The binder covered a surface made of a short helix, the loops beside it, and a strand running into the C-terminal tail of the target, a cold-shock domain (CSD)-containing protein. The patch offered hydrophobic side chains and exposed backbone, bordered by charged residues.

Target sequence: MPTGTIARLLIDKGFGFIRDESGIEHFFHRSAVRGAVFELLREGQRVEFTSEDSTKGPRAGDVRLIES

Starting nanobody (VHH): EVQLVESGGGLVKPGGSLRLSCAASGFTVSKYITAWFRQAPGKEREFVSAIYRSGTTYYADSVKGRFTISRDNAKNSLYLQMNSLRAEDTAVYYCAALINPRGSPYGPLEFVWGQGTLVTVSS

In silico complex, binder last:
Amino acid sequence: MPTGTIARLLIDKGFGFIRDESGIEHFFHRSAVRGAVFELLREGQRVEFTSEDSTKGPRAGDVRLIES
Amino acid sequence: EVQLVESGGGLVKPGGSLRLSCAASGFTVSKYITAWFRQAPGKEREFVSAIYRSGTTYYADSVKGRFTISRDNAKNSLYLQMNSLRAEDTAVYYCAALINPRGSPYGPLEFVWGQGTLVTVSS
Repeated sequence: MPTGTIARLLIDKGFGFIRDESGIEHFFHRSAVRGAVFELLREGQRVEFTSEDSTKGPRAGDVRLIES
Repeated sequence: EVQLVESGGGLVKPGGSLRLSCAASGFTVSKYITAWFRQAPGKEREFVSAIYRSGTTYYADSVKGRFTISRDNAKNSLYLQMNSLRAEDTAVYYCAALINPRGSPYGPLEFVWGQGTLVTVSS
């Protein structure tokens, strides 16, 4: 499973970005969050995720916090 | 096994106060993100408050200044002090902990939920 860090979070708009260990940013919508809820996410938290290519760049799915 | 048991709910008049308790077993409260959620009839479960491992606290806008989350590490318990209660605070309140369901210190975290305690705010 790819891992990364929440790099930017726009809680009011319902989306954010994960920076993976290669420095690539992956977009995620609040609907991709699993286990936790979007409102508990904060920038700097470690996550695991799935990623897919899209015409707008990498998009993350199944975003889960991996450290409390 | 991991277990959360809420207590302290009841009937209270508007403007009143209640203190909810959540006794945790099978894990150490201070090592995880722990939170209160609530669910009013016909509505989705909503975030109320959380306390992080660091002790940093967060609140939904609708409860800021009225509710206070805390924990007692010696009793392995989480609390929600609710002041200035309003009719719209009527809900079943759930204690939750964000843990690895397999007991590993690493890997994906999910909420474990208590059974809930009913809070009714009514004249």

Numbering ran sequentially along each chain, without an antibody scheme. At the start, the binder's framework residues Phe37 and Phe47 rested on target Val37 and Leu40, CDR2 lay against target Arg42, and CDR3 reached from target Gly35 across to Arg64–Ser68. All structures and all changes in binding came from computation, and none was checked by experiment. Each variant was built on the best design so far, called the parent.

## Variant 1

N100S, L109F and F111L vs. the starting design: predicted stronger. In CDR3, Phe109 covered target Leu65 through Ser68 as leucine had, though without the backbone hydrogen bond to Leu65. Leu111 kept the backbone bond to target Gly35 and the contacts with Ala36 and Val37, but no longer reached Leu40. Binder position 100 had no stable contact either way. A broader aromatic face on the target strand may have helped, but no replacement was tested alone. All three were carried forward.

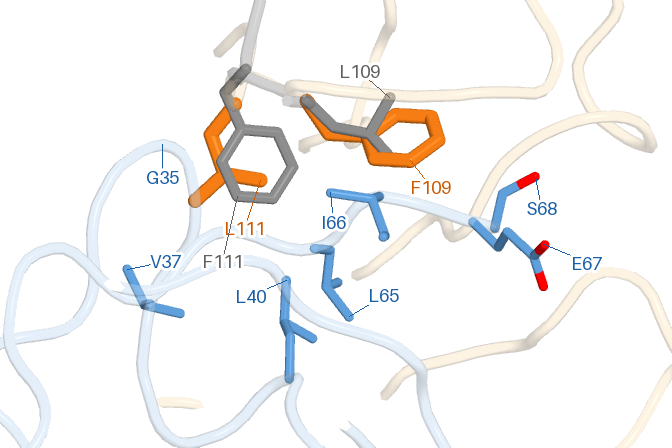
L109F and F111L beside target Gly35, Val37, Leu40 and Leu65–Ser68, with old side chains gray, new ones orange and target residues blue. Each close-up shows one of several predicted models, with close polar atoms joined by dashes; a bond that most other predictions lack is treated as absent in the text.

## Variant 2

Entry — A35L, binder against the target: a large predicted regression from the parent. Ala35 in CDR1 had only grazed target Leu40, and with leucine there the complex could not be modelled reliably. The space probably had room for little more than a methyl group. Alanine stayed.

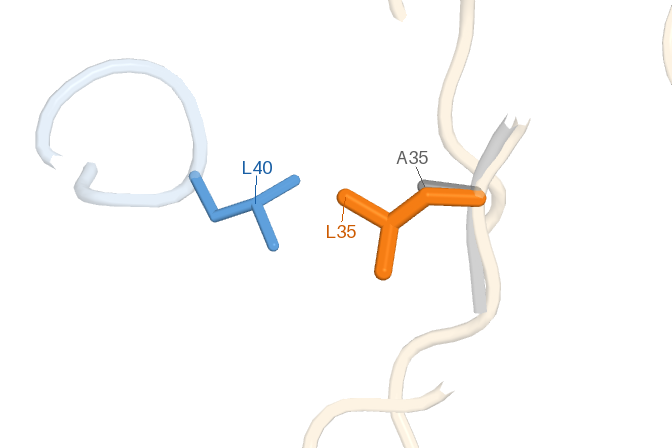
A35L near target Leu40, overlaid on the parent's pose.

## Variant 3

What A50V, G107Q and F109Y did, basically, was sharply reduce predicted binding. In the parent, Ala50 lay just within reach of target Leu40, Gly107 made a backbone hydrogen bond with target Ile66, and Phe109 covered the strand and tail. The variant had no dependable binding geometry. Each replacement added bulk, so crowding was plausible, but its source could not be located.

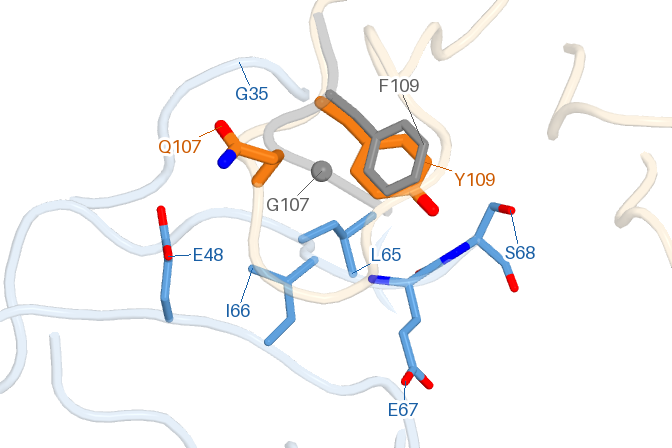
F109Y and G107Q on the parent's pose, with target Gly35, Glu48 and Leu65–Ser68.

## Variant 4

K31Y and L111Y vs. the parent: predicted much weaker. Lys31 in CDR1 had brushed target Ser68, while Leu111 had fitted against the target's Gly35–Val37 loop. No convincing complex emerged. Since phenylalanine had fitted at binder position 111 earlier, the tyrosine hydroxyl was a suspect, although K31Y could also have contributed.

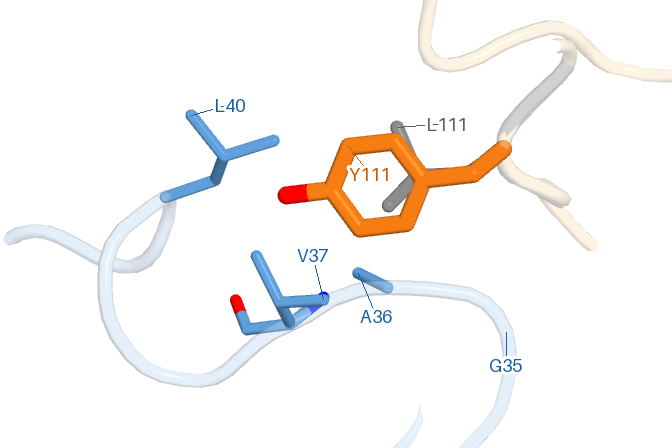
L111Y superimposed on the parent's pose, beside target Gly35–Val37 and Leu40.

## Variant 5

Entry — K31L: essentially no predicted change from the parent. Leucine skimmed target Ser68 just as lysine had, and the backbone of binder Pro105 gained a hydrogen bond to that serine. The charge at this peripheral position seemed to matter little. The replacement was not kept.

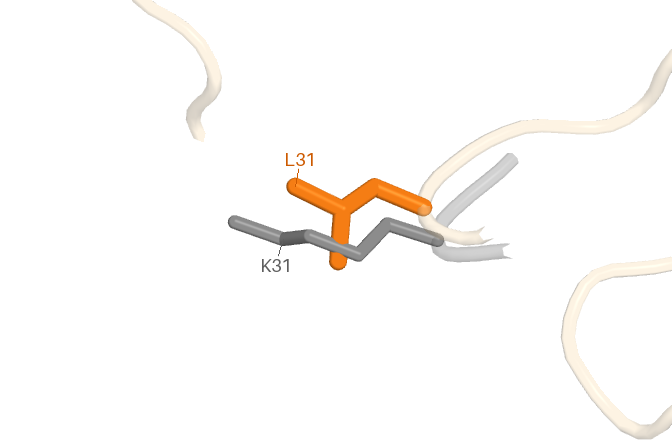
K31L, with no target residue near enough to be drawn.

## Variant 6

F109R and E110Y together cut predicted binding severely. They removed the binder's ring from target Leu65–Ser68 and the carboxylate that had paired with target Arg64, and the binder could not be placed with confidence. Arginine probably suited the hydrophobic strand poorly, but its effect could not be separated from that of E110Y.

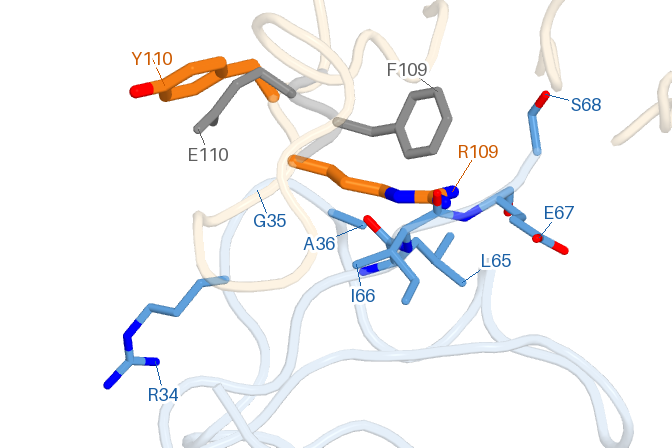
F109R and E110Y on the parent's pose, with target Arg34–Ala36 and Leu65–Ser68.

## Variant 7

F109G and L111F vs. the parent: far weaker in the prediction. No reliable arrangement was found. Binder Phe111 had already fitted against target Ala36 and Val37 in the starting design, so the likelier cause was Gly109, which left no side chain to cover target Leu65 and Ile66.

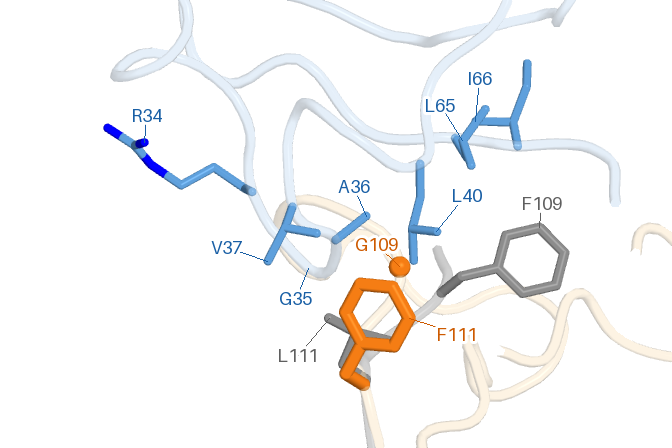
F109G and L111F overlaid on the parent's pose, near target Gly35–Val37, Leu40, Leu65 and Ile66.

## Variant 8

Entry — L98F and P108S: a predicted regression from the parent. In CDR3, Leu98 had rested on target Ala36, and Pro108 had lightly touched target Arg64 and Leu65. The new complex was too uncertain to interpret. The larger ring may have crowded the interface, or losing proline may have loosened the loop.

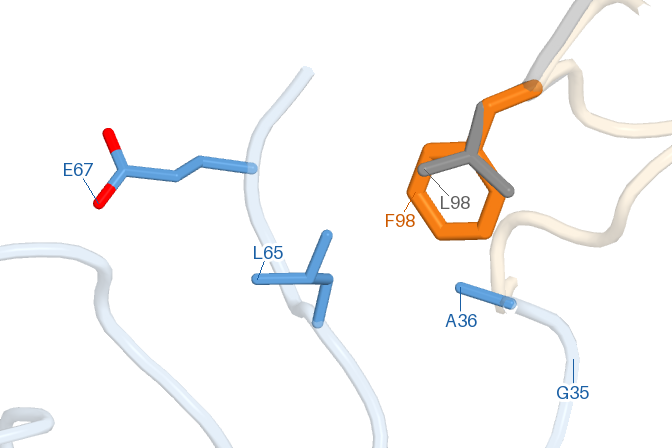
L98F with target Gly35, Ala36, Leu65 and Glu67.

## Variant 9

What Y52H and F109W did was greatly lower expected binding. Tyr52 in CDR2 had hydrogen-bonded to the backbone of target Leu40 and leaned on Arg42, while binder Phe109 had lain along target Leu65–Ser68. The variant yielded no trustworthy pose. Histidine may have been too short for the first site, or tryptophan too large for the second.

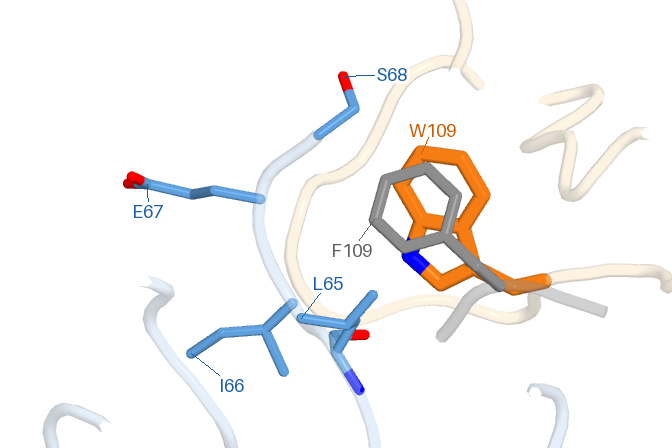
F109W placed on the parent's pose, against target Leu65–Ser68.

## Variant 10

Y106G and P108Y vs. the parent: predicted stronger. Binder Tyr106 had lain against target Glu67, whereas Gly106 bonded to it backbone to backbone. Tyr108 went beyond proline's light touch, hydrogen-bonding to target Glu48 and contacting Arg64 and Ile66.

Nearby, binder Gly107 switched its backbone bond from target Ile66 to Glu67, binder Ser100 also bonded to Glu67, and Pro105 took over from Phe109 against target Ser68. Glycine's flexibility may have let CDR3 settle along the tail, though either replacement could have driven the gain. Both were carried forward.

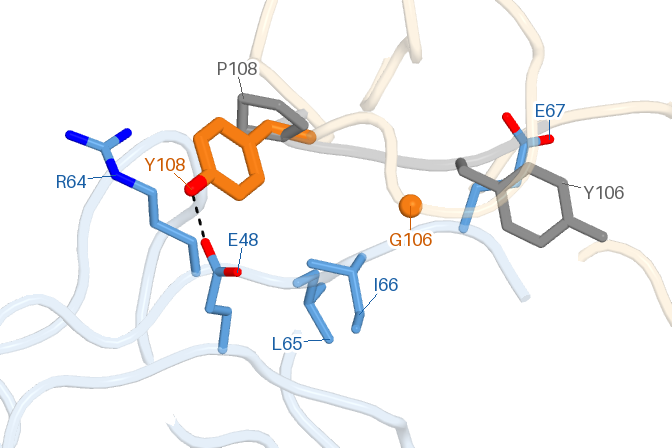
P108Y and Y106G beside target Glu48 and Arg64–Glu67.

## Variant 11

Entry — Y32S, binder against the target: a predicted improvement on the parent. Neither residue at this CDR1 position made a lasting target contact. Elsewhere, binder Ala35 and Leu98 closed onto target Leu40 and binder Arg53 formed a salt bridge with target Glu67, while binder Glu110 lost its bridge to target Arg64. The effect appeared indirect, perhaps because removing a bulky ring let neighbouring loops seat better. This variant became the parent.

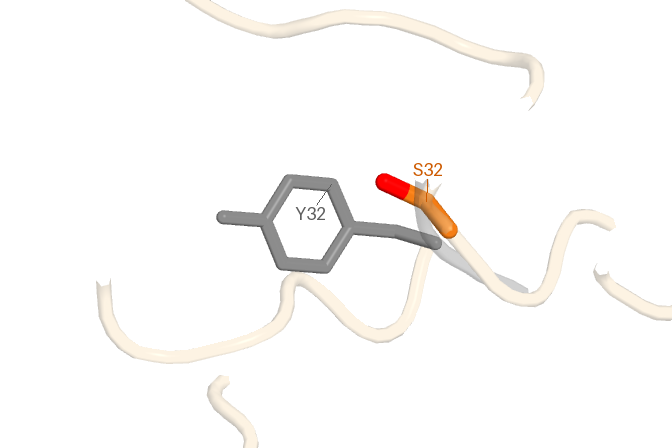
Y32S, with no target residue within drawing distance.

## Variant 12

Y58E, G107A and Y108V, taken together, boosted predicted binding. In CDR2, Glu58 gave up tyrosine's contact with target Arg42. In CDR3, Ala107 retained the backbone bond to target Glu67, and Val108 still met target Arg64 but lost Glu48 and Ile66. These contacts did not explain the gain, though they suggested that neither tyrosine was essential. All three replacements were kept.

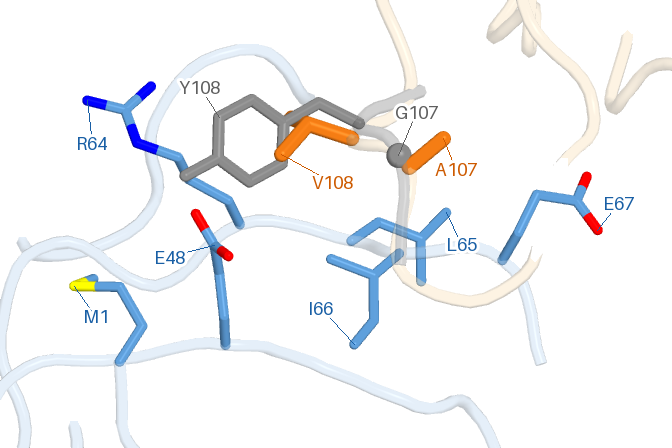
Y108V and G107A near target Glu48 and Arg64–Glu67.

## Variant 13

Y52L, F109I and L111T vs. the parent: predicted weaker. Binder Leu52 lost the hydrogen bond and packing with target Leu40 and scarcely reached Arg42. Ile109 preserved the parent's strand contacts, including a backbone bond to target Leu65. Thr111 exchanged packing on target Ala36 and Val37 for hydrogen bonds to that loop's backbone, and binder Glu58 gained a salt bridge with target Arg42. The new polar contacts, which must compete with water, apparently did not repay the lost packing.

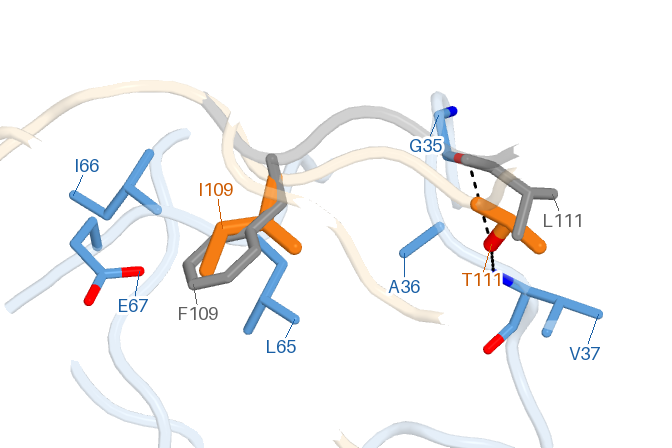
F109I and L111T with target Gly35–Val37 and Leu65–Glu67.

## Variant 14

Entry — Y52H and G106Y: a large computed regression from the parent. Binder His52 hydrogen-bonded to target Arg42 but let go of Leu40, as did binder Ala35 and Phe37. Restoring Tyr106 removed that position's backbone bond to target Glu67, and binder Pro105 left target Ser68. The hold on both helix and tail seemed to loosen, with neither replacement isolated as the cause.

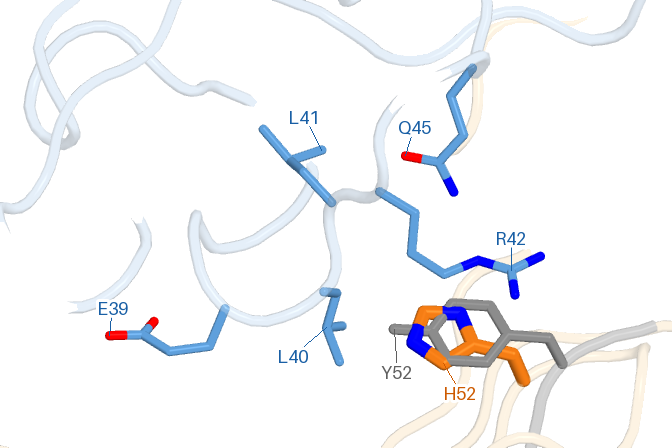
Y52H beside target Glu39–Arg42 and Gln45.

## Variant 15

What R53N and S100E did, basically, was steeply reduce modelled binding. Both binder positions had engaged target Glu67. Asn53 lost the salt bridge, and Glu100 touched Glu67 without serine's hydrogen bond. Removing a positive partner while adding a negative neighbour probably made this acidic site repulsive.

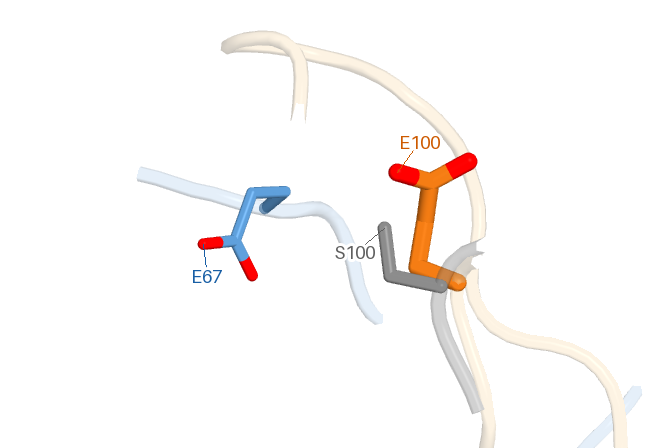
S100E next to target Glu67.

## Variant 16

E58Y, A107G and F109L vs. the parent: predicted weaker. All three restored starting residues. Binder Tyr58 regained target Arg42, Gly107 kept the backbone bond to target Glu67, and Leu109 held target Leu65 and Ile66 but lost Glu67. Binder Val108 and Leu111 picked up target Glu48 and Leu40 respectively, while binder Trp113 left target Val37. The result was consistent with a preference for Phe109, although a more flexible Gly107 or the return of Tyr58 could also have mattered.

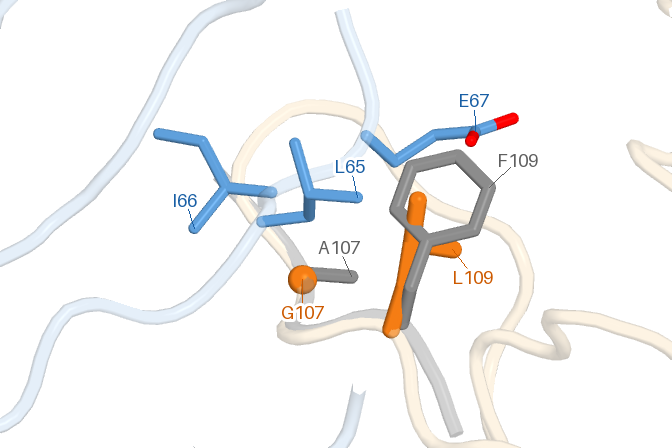
F109L and A107G against target Leu65–Glu67.

## The resulting design and the target's preferences

Variant 12 was the best design overall and was predicted to bind far better than the start. It carried Y32S, Y58E, N100S, Y106G, G107A, P108V, L109F and F111L, and its interface was modelled with confidence.

Final sequence: EVQLVESGGGLVKPGGSLRLSCAASGFTVSKSITAWFRQAPGKEREFVSAIYRSGTTEYADSVKGRFTISRDNAKNSLYLQMNSLRAEDTAVYYCAALISPRGSPGAVFELVWGQGTLVTVSS

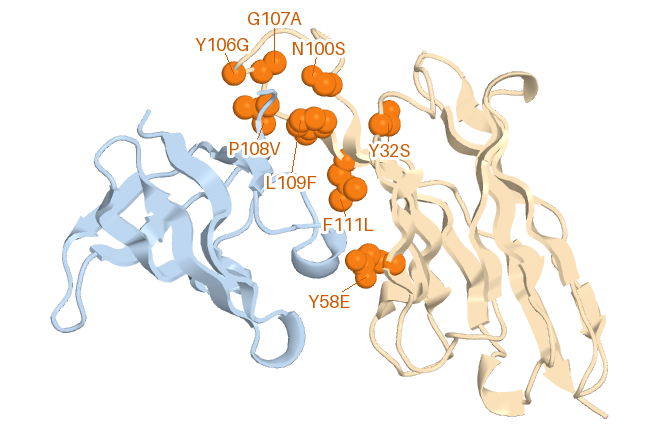
The whole final complex, with the target pale blue, the binder pale orange and side chains that differ from the start as orange spheres.

The predictions favored a close hydrophobic cover over target Ala36, Val37 and Leu40, supplied by binder Ala35, Phe37, Phe47, Leu98, Leu111 and Trp113. Beside it, binder Tyr52 offered both a ring for packing and a hydroxyl for the backbone of target Leu40.

Along the target's strand and tail, they favored phenylalanine at binder position 109, with small Gly106 and Ala107 pairing with the backbone of target Glu67. That glutamate was best served by a positive Arg53 and a neutral, hydrogen-bonding Ser100 on the binder. Serine was preferred to tyrosine at binder position 32, the only gain traced to a single replacement.

The clearest thing to avoid was leucine's bulk at binder position 35. With less certainty, because the replacements came in groups, the predictions also disfavored replacing the binder's Tyr52 or Phe109, restoring tyrosine at 106, putting a hydroxyl-bearing residue at 111, and facing target Glu67 with negative charge.